# Mutating a nanobody against Deefgea UPF0235 protein HQN60_08610

The target is the UPF0235 protein HQN60_08610 from Deefgea.

Target sequence: MAHNRWFTQNGTTLTLRLHVQASGKKTECIGYYGDALKIRVATPPVSHKMNVCLVTWLADQFGVRPQQVGLNSGENSQNKVFTITGSKVSPEKLNPA

Starting nanobody, numbered sequentially like the target: QVQLQESGGGLVQPGGSLRLSCAASGTISRLAIMGWYRQAPGKERELVASIFNTGTTSYAESVEGRFTISRDNVKNTLYLQMNSLKPEDTAMYYCRDDLSGSWGQGTQVTVSS

All structures and binding outcomes here are predictions from modeled complexes, not measurements.

## Arginine 30 to lysine

Relative to the starting design, arginine 30 to lysine makes the nanobody a better predicted binder. In CDR1, Arg30 has no stable contact with the target, whereas Lys30 rests against the target's Gln67. Both are positively charged, so fit is a likelier explanation than charge. Elsewhere, the binder's Phe52 picks up the target's Val55, while binder residues Thr56 and Leu99 lose touch with the target's Glu75 and Val55, respectively. This variant becomes the baseline.

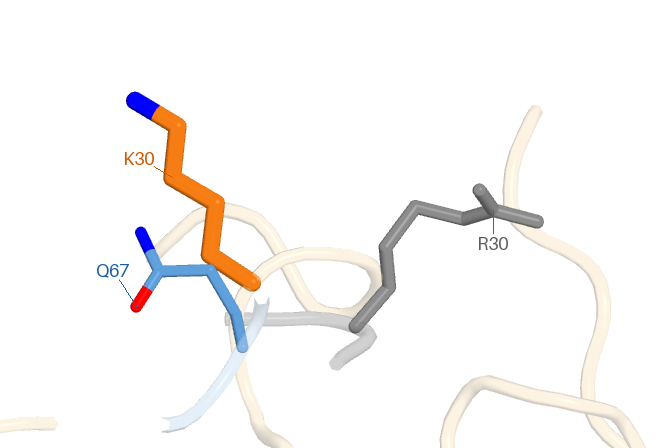
Arginine 30 to lysine beside the target's Gln67, with the old side chain in gray, the new one in orange and the target in blue. In every panel, a dashed line is a polar contact in that particular model; a bond that most other predictions lack is treated as absent in the text.

## Phenylalanine 52 to leucine and threonine 54 to asparagine

Phenylalanine 52 to leucine with threonine 54 to asparagine is predicted to bind far more weakly than the baseline. Both positions lie in CDR2. Phe52 sits against the target's Asn51, Val55 and Leu71, while Thr54 touches the target's Gly70 and hydrogen-bonds to the backbone of Leu71. The variant has no reliable bound structure, and the damage cannot be divided between its mutations. The baseline stays.

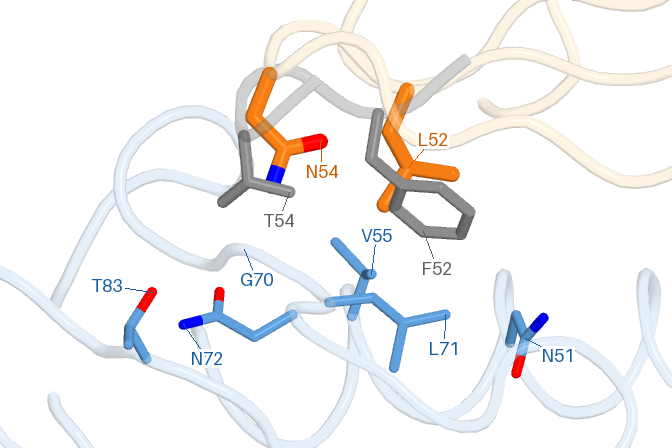
Phenylalanine 52 to leucine and threonine 54 to asparagine, with the target's Asn51, Val55, Gly70 and Leu71.

## Serine 50 to aspartate

Predicted binding under serine 50 to aspartate is severely impaired. Ser50, in CDR2, only grazes the target's His48, and with aspartate the model finds no convincing complex. The position may have little room for a larger, charged group that is costly to strip of water. Serine stays.

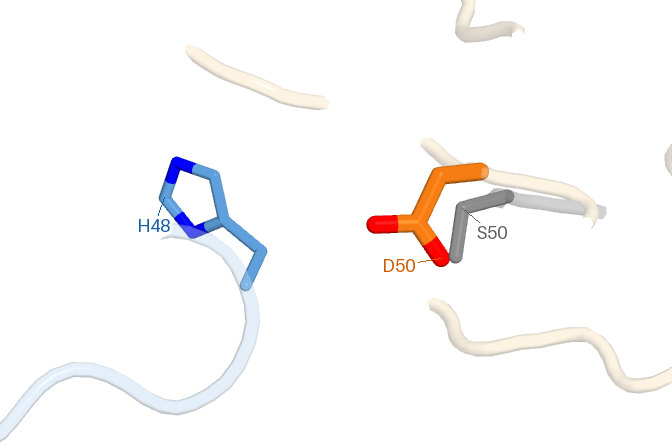
Serine 50 to aspartate near the target's His48.

## Aspartate 98 to glutamate and leucine 99 to isoleucine

With aspartate 98 to glutamate and leucine 99 to isoleucine, computed affinity improves over the baseline. In CDR3, Glu98 keeps aspartate's hydrogen bond to the target's His48, and its longer chain also lies against His48 and Val52. Ile99 retains leucine's contact with the target's Pro66 and adds Val55. The binder's Thr56 regains the target's Glu75, though its Phe52 lets go of Val55.

Closer packing along the target's helix plausibly explains the gain, but neither mutation can take the credit alone. Both join Lys30 in the new baseline.

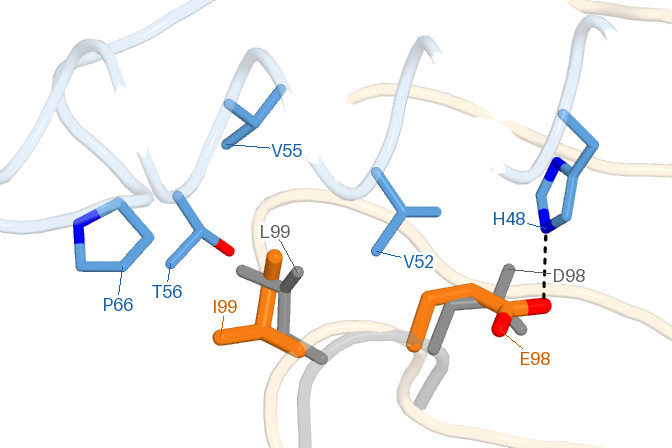
Aspartate 98 to glutamate and leucine 99 to isoleucine, with the target's His48, Val52, Val55 and Pro66.

## Lysine 30 to methionine and glutamate 98 to glutamine

Under lysine 30 to methionine and glutamate 98 to glutamine, predicted affinity goes down. Met30 still meets the target's Gln67, but Gln98 loses the hydrogen bond to the target's His48 and only skims His48 and Val52. The binder also loses Thr56's contact with the target's Glu75 and Ser58's hydrogen bond to the target's Asn76. The contacts suggest that the missing carboxylate matters, although methionine may contribute too. Neither mutation is kept.

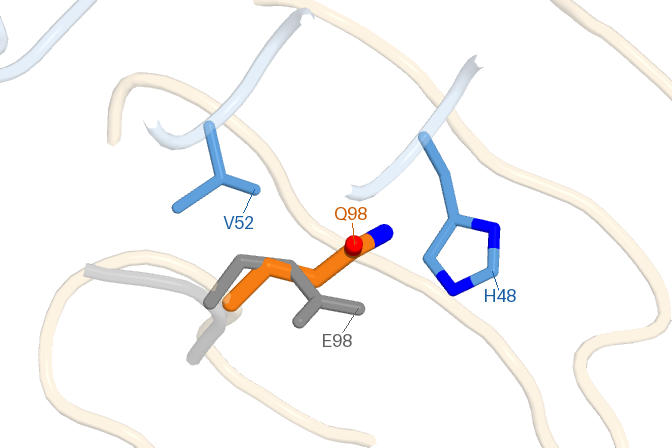
Glutamate 98 to glutamine beside the target's His48 and Val52.

## Isoleucine 33 to arginine

When isoleucine 33 to arginine is introduced into the baseline, predicted binding declines sharply. Ile33, in CDR1, covers the target's helical Val52 and Val55. Arginine yields no dependable complex, probably because it brings a long, charged side chain to a greasy patch. Isoleucine remains.

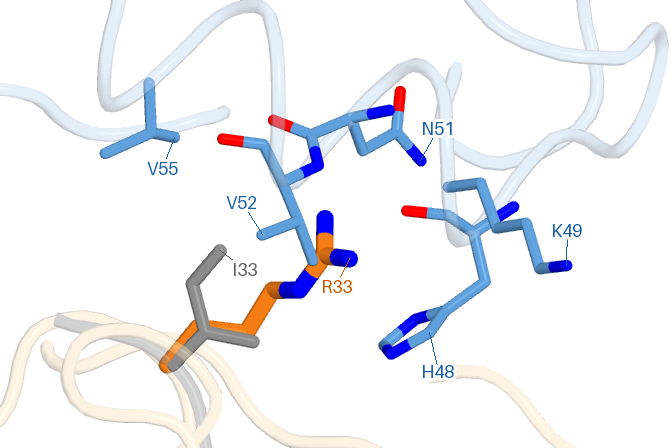
Isoleucine 33 to arginine, laid onto the baseline's pose, near the target's His48, Lys49, Val52 and Val55.

## Serine 50 to arginine and threonine 56 to serine

Relative to the baseline, serine 50 to arginine with threonine 56 to serine makes a much poorer predicted binder. In the baseline's CDR2, Ser50 brushes the target's His48, and Thr56 touches the target's Glu75 and hydrogen-bonds to its Leu71 backbone. The variant cannot be placed with confidence. Since serine keeps threonine's hydroxyl, the bulky arginine is the likelier culprit, though it is not tested alone. Both are dropped.

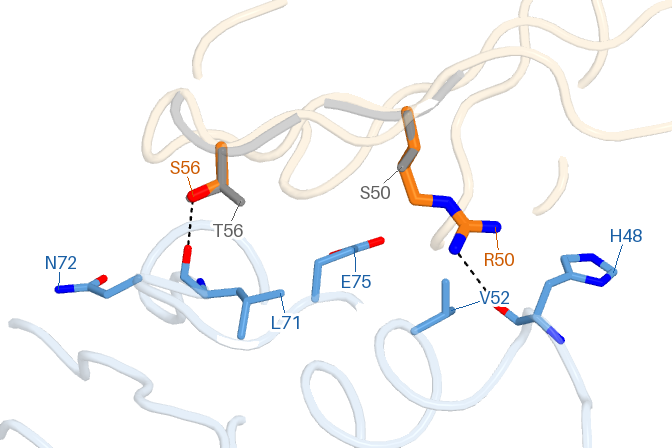
Serine 50 to arginine and threonine 56 to serine, with the target's His48, Val52, Leu71 and Glu75.

## Threonine 57 to isoleucine

Threonine 57 to isoleucine is roughly equivalent to the baseline in predicted binding. Either side chain at this CDR2 position makes only glancing contact with the target's Glu75, so its polarity seems to matter little. Threonine stays.

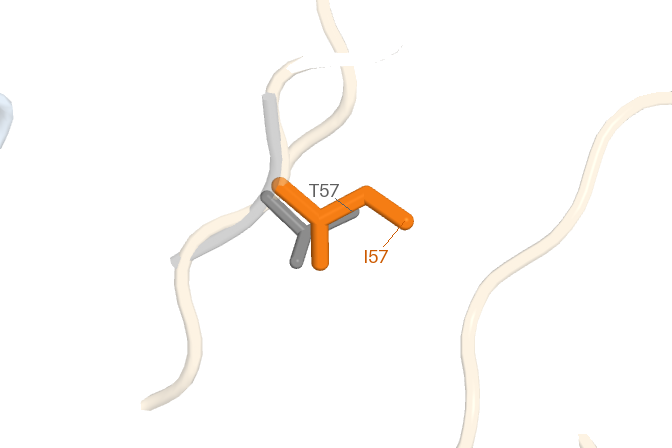
Threonine 57 to isoleucine, with no target residue close enough to be drawn.

## Phenylalanine 52 to aspartate and threonine 56 to tyrosine

Modeled binding under phenylalanine 52 to aspartate and threonine 56 to tyrosine is greatly impaired, and no credible pose emerges. Aspartate puts a charge where Phe52's ring meets the target's Asn51 and Leu71. Tyrosine adds a large ring where Thr56 meets the target's Leu71 backbone and Glu75. Either could disrupt the fit, and neither is carried forward.

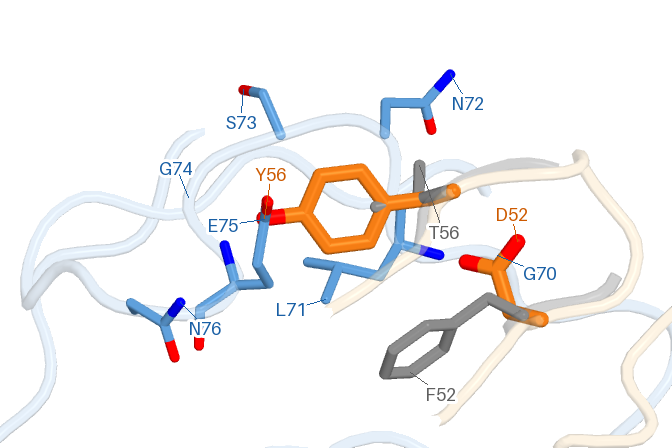
Phenylalanine 52 to aspartate and threonine 56 to tyrosine, laid onto the baseline's pose, beside the target's Gly70 through Asn76.

## Phenylalanine 52 to methionine

In silico, the affinity of the phenylalanine 52 to methionine variant declines relative to the baseline. Met52 reaches the same target residues, Asn51 and Leu71, but the binder's Ser58 loses its hydrogen bond to the target's Asn76. A flexible chain may brace CDR2 less well than a flat, rigid ring. Phenylalanine stays.

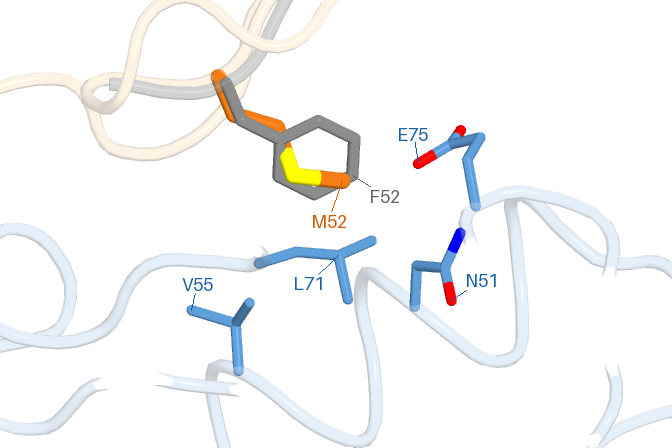
Phenylalanine 52 to methionine, with the target's Asn51, Val55, Leu71 and Glu75.

## Isoleucine 33 to tyrosine

Under isoleucine 33 to tyrosine, predicted affinity holds about steady. Tyr33 keeps the target's Val52 and trades Val55 for His48 and Asn51. The binder's Ile99 gains the target's Thr56, while the binder's own Thr56 and Glu98 lose their packing against the target's Glu75 and Val52, respectively. Gains and losses appear to cancel, and the baseline keeps isoleucine.

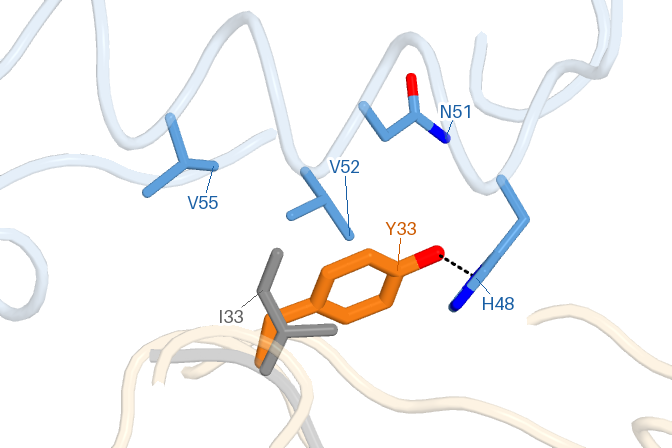
Isoleucine 33 to tyrosine, with the target's His48, Asn51, Val52 and Val55.

## Threonine 54 to alanine and glutamate 98 to alanine

When threonine 54 to alanine and glutamate 98 to alanine enter the baseline together, predicted binding falls steeply. Ala54 cannot make threonine's hydrogen bond to the target's Leu71 backbone and hardly reaches Gly70 or Leu71. Ala98 likewise gives up the hydrogen bond to the target's His48 and most contact with His48 and Val52. Both losses probably count, in unknown proportion, and the variant is set aside.

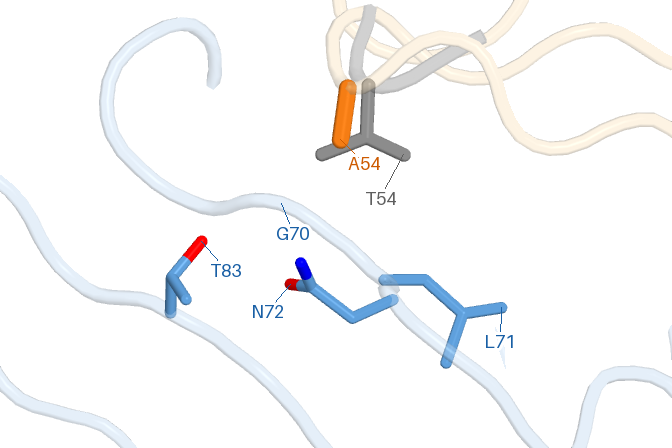
Threonine 54 to alanine near the target's Gly70, Leu71, Asn72 and Thr83.

## Phenylalanine 52 to leucine

Relative to the baseline, phenylalanine 52 to leucine alone makes a far poorer predicted binder. Leu52 still touches the target's Leu71 but no longer Asn51, and the binder's Ser58 again loses its bond to the target's Asn76. Hydrophobicity alone does not seem sufficient: phenylalanine and methionine span both Asn51 and Leu71, and the shorter leucine fares worse than either. The ring stays.

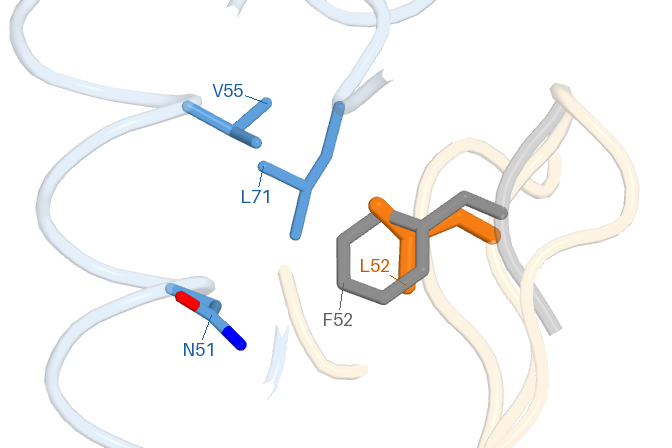
Phenylalanine 52 to leucine, with the target's Asn51, Val55 and Leu71.

## Isoleucine 99 to asparagine

Isoleucine 99 to asparagine is much weaker than the baseline in predicted binding, with no trustworthy bound structure. Ile99 nestles against the target's Val55 and Pro66, whose nonpolar side chains offer an amide no hydrogen-bonding partner. That mismatch likely explains the drop, and isoleucine is retained.

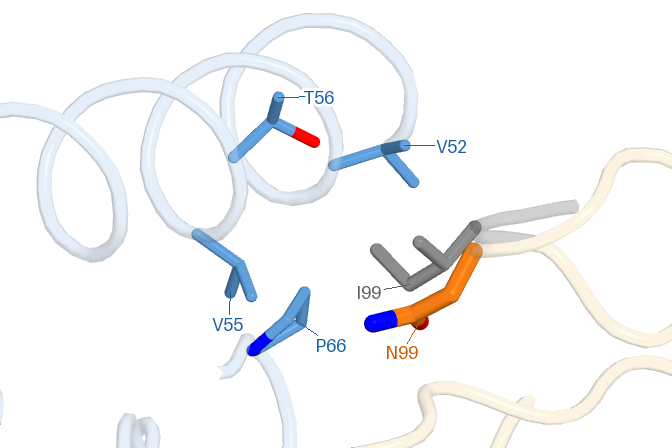
Isoleucine 99 to asparagine, laid onto the baseline's pose, near the target's Val52, Val55, Thr56 and Pro66.

## Isoleucine 33 to glycine

Predicted binding under isoleucine 33 to glycine is heavily impaired. With no side chain, Gly33 loses the target's Val52 and Val55, and the binder's Lys30 also leaves the target's Gln67. The binder's Phe52 picks up Val55 and its Asn53 gains a hydrogen bond to the target's Val69 backbone, apparently too little to compensate. Given the arginine and tyrosine results, position 33 seems to need uncharged bulk. The baseline is unchanged.

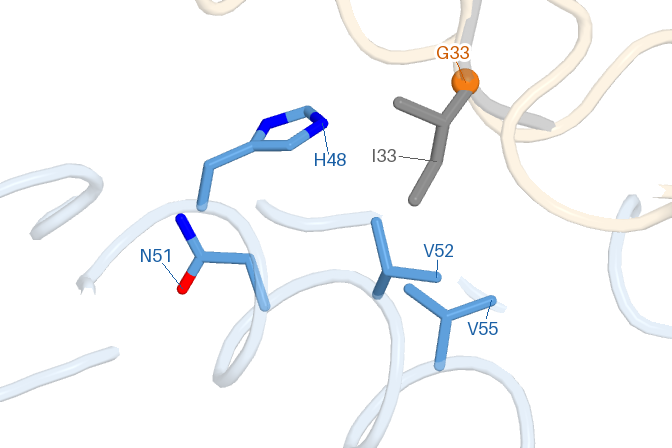
Isoleucine 33 to glycine, with the target's His48, Asn51, Val52 and Val55.

## Threonine 56 to asparagine

In silico, the threonine 56 to asparagine variant has an affinity about on par with the baseline. Asn56 keeps the hydrogen bond to the target's Leu71 backbone and adds one to the Asn72 backbone, but stops packing against Glu75. The added bond may simply offset the lost packing, and asparagine is not adopted.

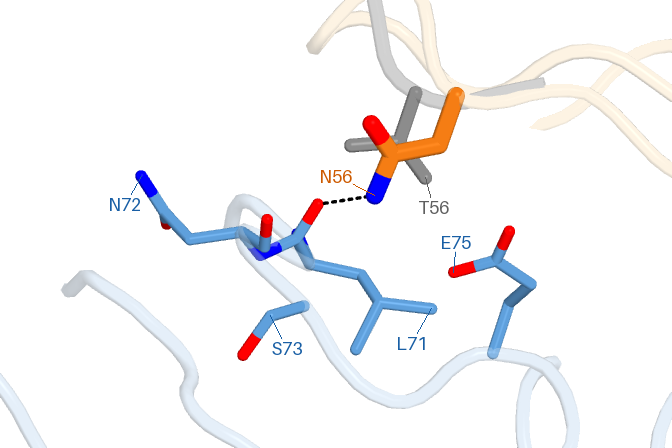
Threonine 56 to asparagine, with the target's Leu71, Asn72, Ser73 and Glu75.

## Threonine 56 to valine

Under threonine 56 to valine, predicted affinity goes up. Valine has nearly threonine's shape, with a methyl in place of the hydroxyl. It gives up the hydrogen bond to the target's Leu71 backbone but packs against Asn72 as well as Glu75, and the binder's Asn53 gains a hydrogen bond to the target's Val69 backbone. Snug packing appears to be worth more here than polar bonding. Val56 enters the baseline.

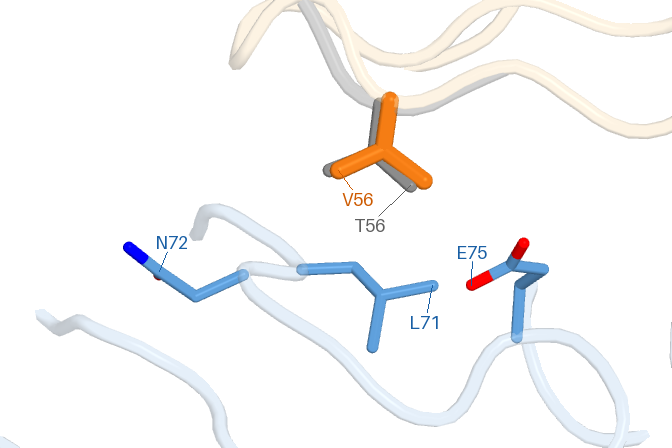
Threonine 56 to valine, with the target's Leu71, Asn72 and Glu75.

## Threonine 54 to valine

When threonine 54 to valine is introduced into the baseline, predicted binding declines drastically. Val54 still touches the target's Gly70 but loses both the packing on Leu71 and the hydrogen bond to its backbone. The binder's Asn53 also loses its bond to the target's Val69, and its Ile99 slips off the target's Val55. Unlike the hydroxyl at position 56, this one seems to anchor CDR2 to the target's strand, so threonine stays.

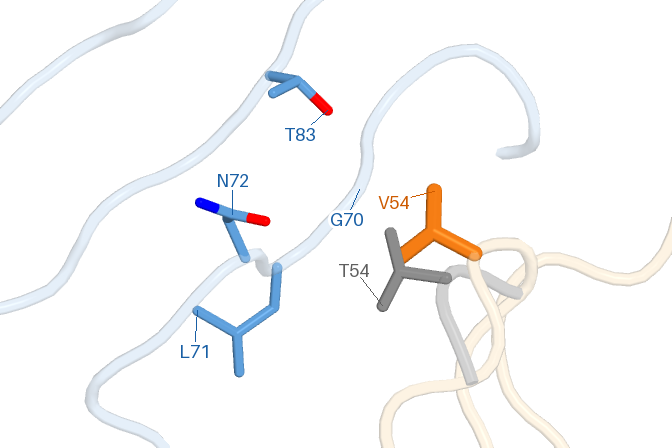
Threonine 54 to valine, with the target's Gly70, Leu71, Asn72 and Thr83.

## What this target wants from a binder

The best design carries arginine 30 to lysine, threonine 56 to valine, aspartate 98 to glutamate and leucine 99 to isoleucine. It is predicted to bind far better than the starting nanobody, with a confidently modeled interface.

Its sequence: QVQLQESGGGLVQPGGSLRLSCAASGTISKLAIMGWYRQAPGKERELVASIFNTGVTSYAESVEGRFTISRDNVKNTLYLQMNSLKPEDTAMYYCRDEISGSWGQGTQVTVSS

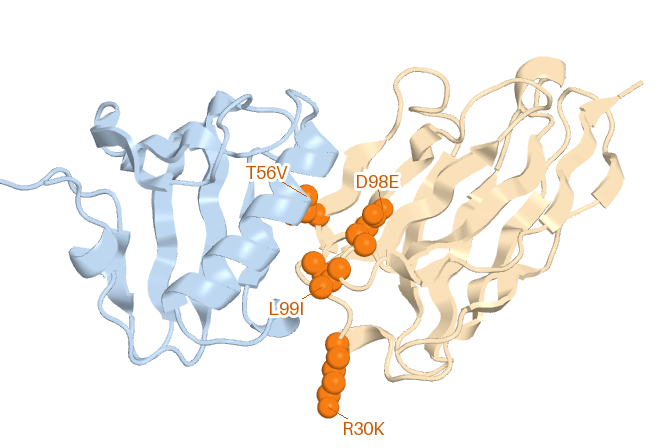
The whole final complex, with the target in pale blue, the binder in pale orange and the side chains that differ from the start as orange spheres.

On the target's helical surface, the predictions favor uncharged bulk at binder position 33, isoleucine or tyrosine, over Val52, and a hydrophobic residue such as Ile99 against Val55 and Pro66. They favor the binder's Glu98 hydrogen-bonding to the target's His48, which the framework's Leu47 also touches. In CDR1, Lys30 and Ala32 meet the target's Gln67 and Pro66.

Along the target's strand and the adjoining loop, the predictions favor an aromatic ring at binder position 52, spanning Asn51 and Leu71, a threonine hydroxyl at 54 for the Leu71 backbone, and a compact valine at 56 against Asn72 and Glu75. The binder's Asn53 adds hydrogen bonds to the backbone of the target's Gln67 and Val69, and its Ser58 bonds to the target's Asn76.

The predictions disfavor arginine or glycine at binder position 33, larger charged residues at 50, loss of the ring at 52 or the hydroxyl at 54, and a polar residue at 99. Removing the carboxylate at 98 also looks costly, though that change appears only alongside other mutations.